How does a small protein hold on to a surface that is greasy in one place, acidic in the next, and built almost entirely of loops? That is the problem posed by this site on an esterase from Pseudomonadota. A binder has to cover hydrocarbon side chains while also accommodating carboxylates and exposed backbone.

Here is the target: MKRAFIIHGYGATPEDHWFSWLAQQLQAAGVATAIPALPDPEQPDFDRWQAALATHLGTPDAQTFYVAHSLGTISLLHFLSAARPAQIGGIFLVSGFDGRLPALPVIGDFNVDAYADRARIDHAALRAMTPQIHHVISDNDRVVAPERSLQLAERLGGTVHRVANGGHFLASDGFRTLPPLWQAMQEGGV

And here is our starting design, a minibinder of 64 residues: MNVAELFAAGLSNEEVAAIIIERAADDGASPEKLRRYRESLRRHGGSFSAFLRENPDLRDYRAI

Predicted starting complex, target first:
């Protein structure tokens, strides 16, 4: 009765990039999978996104695996830190970050740093929830600088999976699939 | 270049929206659609999210 959630980032829908492809891999492996559509993705609101996560993800447990991309990563990490489950199945972070992005830090009228400043992430608690924490990091990400994802990995722990020429892992970067992520999930007991 | 990369390079809301409109033009958008997008940009040049909300068919040209 394993289940998985895929958490999209800024400006995305559940049909974007590699999300539906990964859901198909998980479903074929017998993992019940959902990709919640988070509200107003071109102007994310921290409280509304957290409320949506609480509604769609329900109560975290040891049978549940979490995948997040970009802004979805910091959103998920806050959600889990606040919910404080004793155990979860695993965390898989694609282009992850846990704080400000000084090389960015706005997308139009959306202020990523202001959003990130709302997050309260308990790295030690997250490490205690699962031994299965995985980071998928592009060597040339120009949206979330790879250094920020590596800093998150240093603070949170887990396994780092480096991808050459991954860009920001968008469909426009060539990613309608993301096999290294699927491989990491299989390694992680999904 | 996706819109986040364009903003990181220092382009304004108006400049990025104009790039999105030109991507639609290159993809064959009708002159009537292009006039509507440009009028929408004049109304919403200070708010990229409002511009996209009014013109959801332009979302694919964000490349994000």

Every structure and outcome we discuss is a computed prediction, and none has been tested at the bench.

At the start, the binder's first helix lies against the target's nonpolar L104, I107 and V143. Its fourth helix meets the target's D109 and D40, and its tail runs past the target's E42, G11 and Y10. We judge each variant against the running best.

We begin with F7Y. The binder's F7, in the first helix, rests against the target's I107 and G108. The affinity prediction shows no real departure from the running best, so we keep phenylalanine. Tyrosine touches the same residues, which suggests that the ring makes the contact and the hydroxyl adds little.

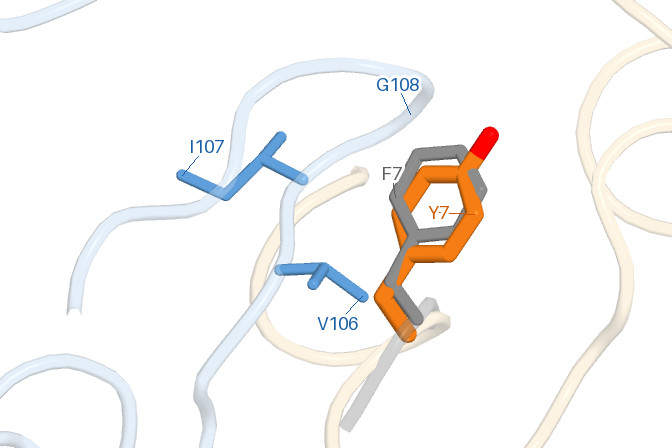
F7Y beside the target's V106, I107 and G108, with the old side chain gray, the new one orange and target residues blue. Throughout, dashed lines are the polar contacts of just the one model drawn; some don't hold up in repeat predictions, and the text doesn't count them.

In the same helix, V3I replaces a valine that only grazes the target's I107. The predicted effect is that binding gets stronger, and we carry V3I forward. Isoleucine now settles against I107, its extra carbon probably closing a small hydrophobic gap. Farther away, the binder's R59 gains a hydrogen bond to the backbone of the target's G11.

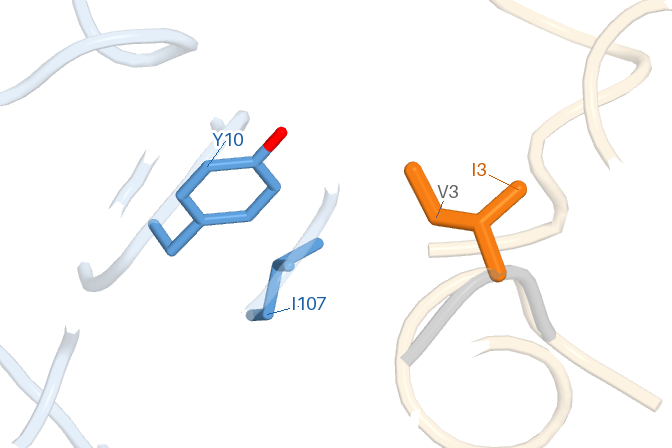
V3I with the target's Y10 and I107.

Now take L52K, in the fourth helix, where leucine leans on the target's E42. Once lysine is introduced, the predicted interaction weakens sharply, so leucine stays. Lysine still touches E42 but forms no salt bridge, and the binder's I3 and A4 lose the target's I107. A long, charged chain may be a poor substitute for compact nonpolar packing, even beside an acid.

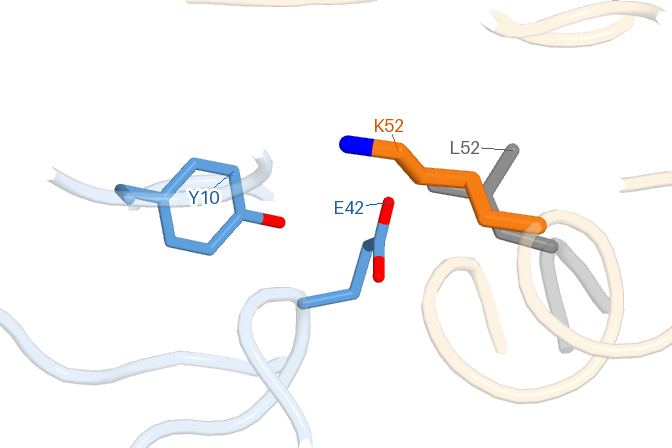
L52K with the target's Y10 and E42.

E54D shortens a fourth-helix glutamate that has no lasting contact with the target. In terms of predicted binding, it is an improvement over the running best, and we adopt it. Aspartate makes no lasting contact either, and the binder's N13 slips off the target's G108. The contacts do not explain this gain.

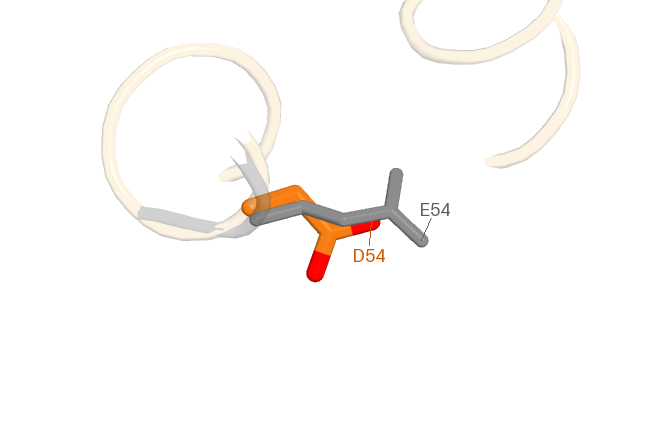
E54D, with no target residue near enough to draw.

Next door, R53A removes an arginine that forms a salt bridge with the target's D40. Owing to this mutation, the modelled complex weakens greatly, and we retain arginine. Alanine has no steady partner on the target, and the binder's R59 loses its hydrogen bond to the target's G11. The missing charge pair is the most natural explanation.

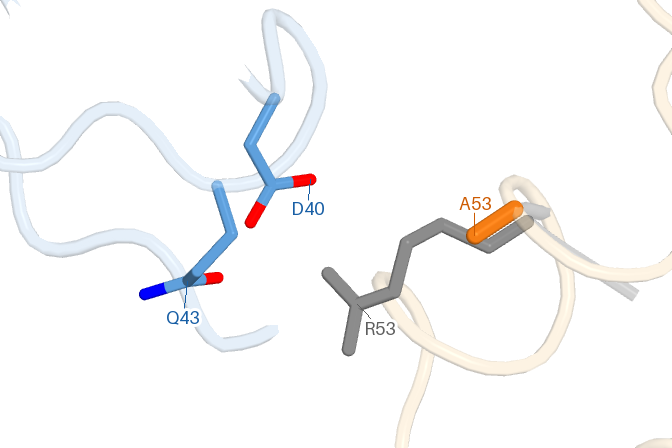
R53A with the target's D40 and Q43.

L52F puts an aromatic ring in place of the leucine lying against the target's E42. The affinity forecast is a steep decline from the running best, so we set it aside. Phenylalanine holds no consistent target contact, and the binder's S49 parts from the target's Q43. Being hydrophobic is apparently insufficient here, and shape probably matters too.

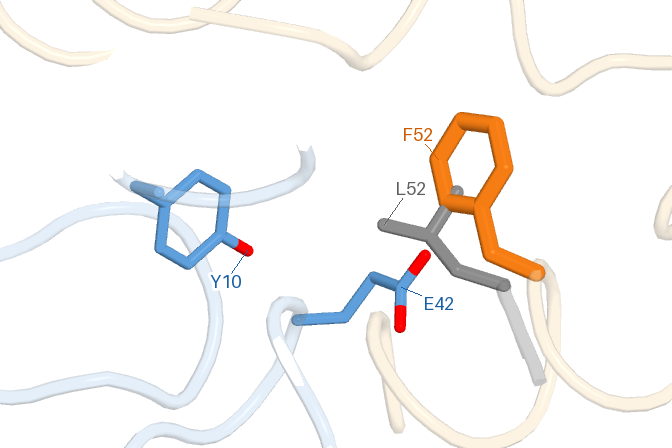
L52F with the target's Y10 and E42.

G46P changes the loop leading into the fourth helix, where glycine just brushes the target's D109. The expected effect is that binding gets much weaker, and glycine remains. Proline also just brushes D109, so the local contact tells us little. Perhaps the loop needs a backbone conformation that proline's ring forbids.

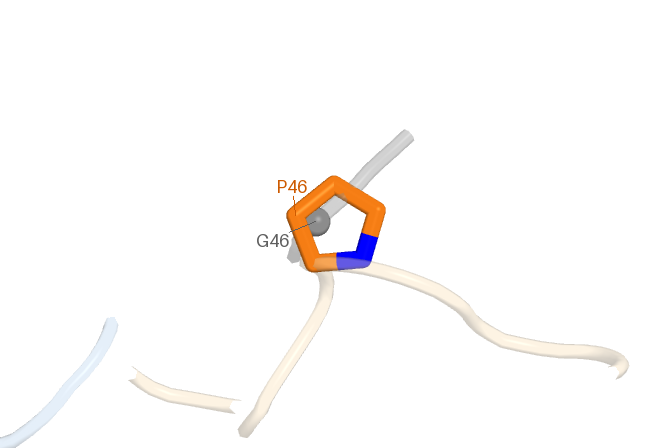
G46P, with no target residue within drawing range.

With F7R, we return to the ring that covers the target's I107 and G108. Once arginine is introduced, the computed interaction weakens drastically, and we keep F7. The binder cannot be placed reliably, so we have no new contacts to read. Since tyrosine is tolerated, we can infer that this patch prefers an aromatic ring to a charge.

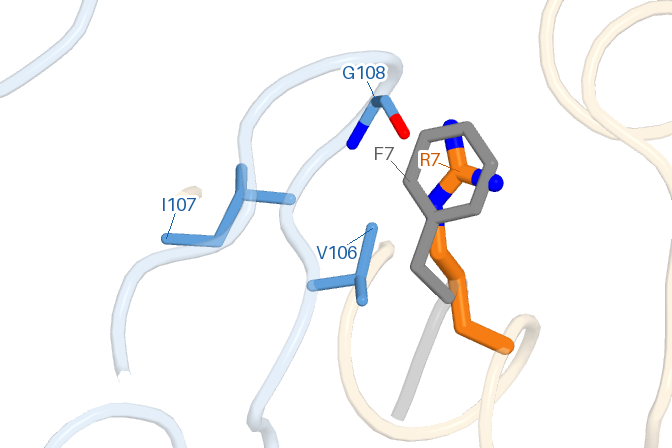
F7R with the target's V106, I107 and G108.

Over in the tail, consider R62Y. The binder's R62 hydrogen-bonds to the backbone of the target's G11, and both touches and forms a salt bridge with E42. For modelled binding, this is a step up from the running best, and R62Y joins V3I and E54D. Tyrosine lies against G11 and E42 and hydrogen-bonds to E42, while the binder's R53 gains contact with that same glutamate. The ring plausibly covers this surface better while still giving the acid a polar partner.

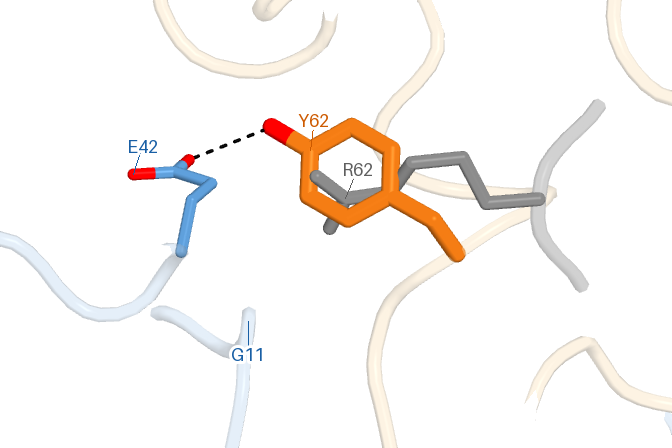
R62Y with the target's G11 and E42.

N2W alters the asparagine just before the first helix, which touches the target's L170. With this mutation the complex is predicted to weaken substantially, so we leave it behind. Tryptophan finds no stable contact, and the binder's I3 and A4 lose the target's I107 and V143, respectively. Asparagine often caps the start of a helix, and replacing it may unsettle this one.

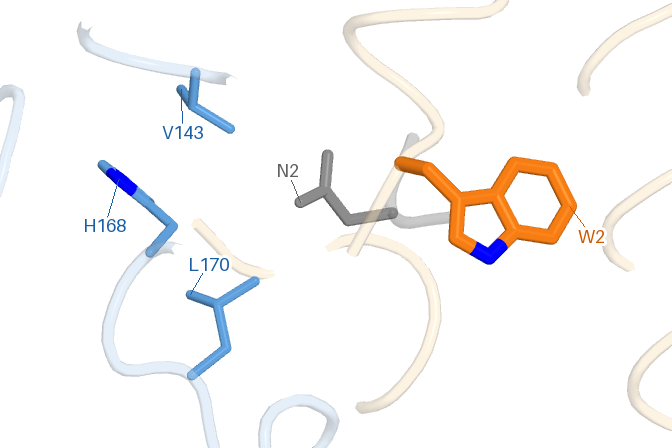
N2W with the target's V143, H168 and L170.

What about N2L, a smaller hydrophobic replacement for that asparagine beside the target's L170? The affinity estimate is a large drop from the running best, and N2 stays. Leucine preserves the L170 contact, yet the binder's I3 again leaves the target's I107. Both variants fit the idea that a small polar residue helps position the helix.

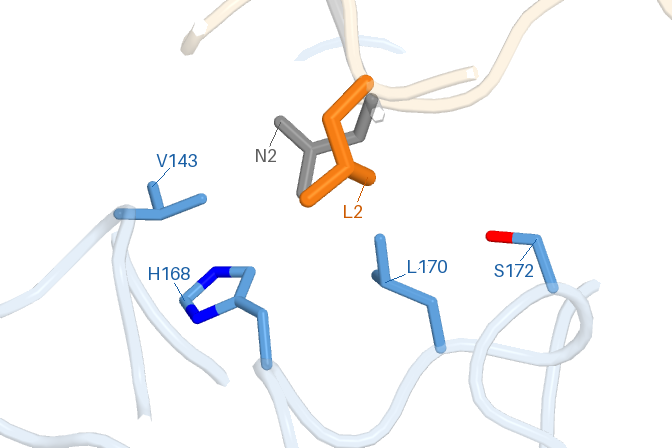
N2L with the target's V143, H168, L170 and S172.

A63T enlarges a tail alanine that now sits against the target's A12. The predicted effect is weaker binding, so we keep alanine. Threonine touches the target's D16 instead, and the binder's R59 also loses A12, although it gains a salt bridge with D16. The branched side chain may nudge the tail out of its preferred seat.

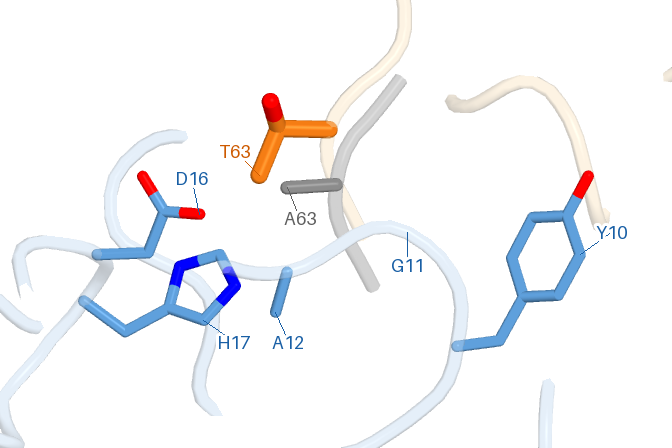
A63T with the target's Y10, G11, A12, D16 and H17.

A4T makes the same substitution in the first helix, where alanine nestles against the target's L104 and V143. Once threonine is in place, the modelled interaction weakens markedly, and we discard it. Threonine reaches the target's Y10, I107 and V143, but the binder's I3 loses I107, and its E5 moves from the target's R142 toward the like-charged D173. The added bulk seems to displace the helix.

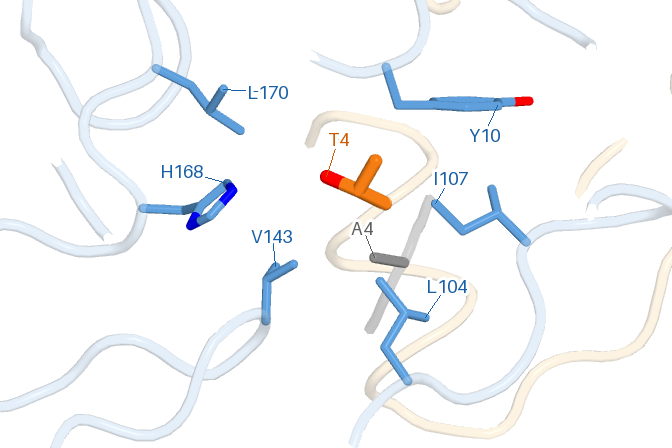
A4T among the target's Y10, L104, I107, V143, H168 and L170.

L52Y brings a ring with a hydroxyl to the leucine position facing the target's E42. In terms of expected binding, it is a long step backward from the running best, and we retain L52. Tyrosine touches E42, but that glutamate loses its salt bridge with the binder's R59 and its hydrogen bond with Y62, pairing with R53 instead. Like lysine and phenylalanine, tyrosine reaches farther than leucine and may simply fit poorly.

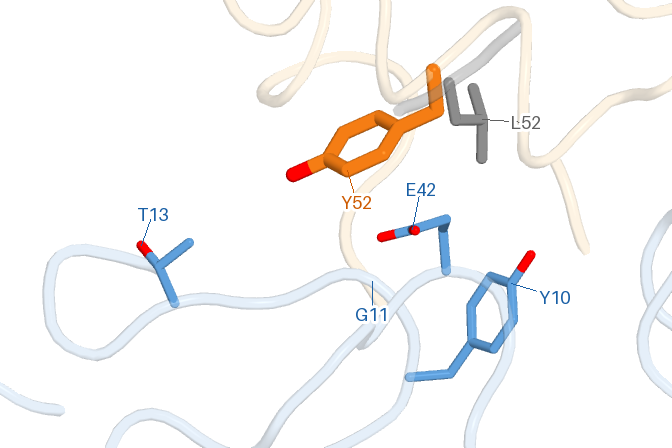
L52Y with the target's Y10, G11, T13 and E42.

I64S changes the binder's C-terminal isoleucine, which rests on the target's Y10 and H168 and shares a backbone hydrogen bond with Y10. Owing to this mutation, the computed complex weakens severely, and isoleucine stays. Serine gives up those contacts and hydrogen-bonds through its backbone to the target's S172. The tail has probably lost a hydrophobic anchor.

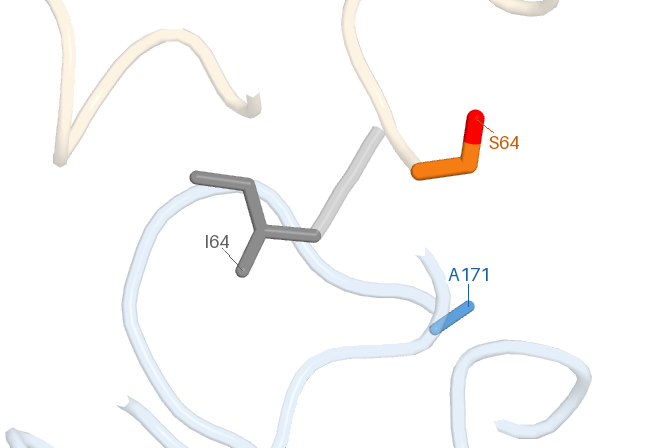
I64S near the target's A171, with the old binder laid onto the new pose.

That leaves the design carrying V3I, E54D and R62Y as our overall best. It is predicted to bind far better than the start, and its interface is modelled with confidence.

Here is its sequence: MNIAELFAAGLSNEEVAAIIIERAADDGASPEKLRRYRESLRRHGGSFSAFLRDNPDLRDYYAI

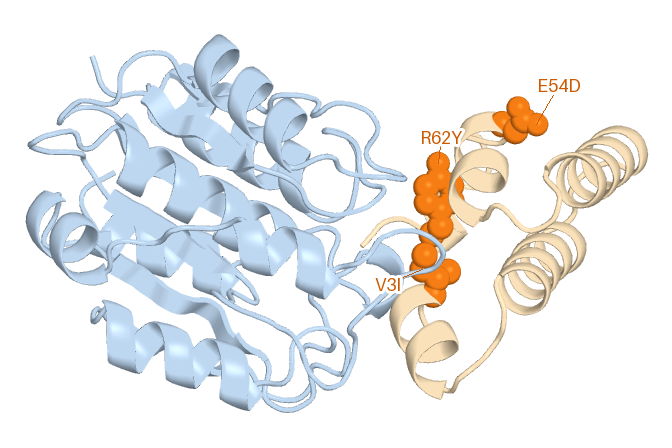
The whole final complex, with the target pale blue, the binder pale orange and side chains that differ from the start as orange spheres.

So what does this target want? Along the binder's first helix, the predictions favor closely fitted nonpolar groups: isoleucine at 3 against the target's I107, a small alanine at 4, and an aromatic ring at 7, with asparagine at 2 leading in. In the tail, they favor alanine at 63 and a hydrophobic isoleucine at 64 against the target's Y10 and H168.

For the target's acids, they favor arginine at binder position 53 opposite D40, with leucine at 52 and tyrosine at 62 around E42. The binder's R59 also pairs with E42, and its S47, F48 and S49 hydrogen-bond to the target's D109, though no variant tests these positions. Aspartate at 54 is preferred to glutamate for reasons we cannot see.

They argue against arginine at 7, proline at 46, hydrophobic replacements at 2, threonine at 4 or 63, longer side chains at 52, and trimming away R53 or I64.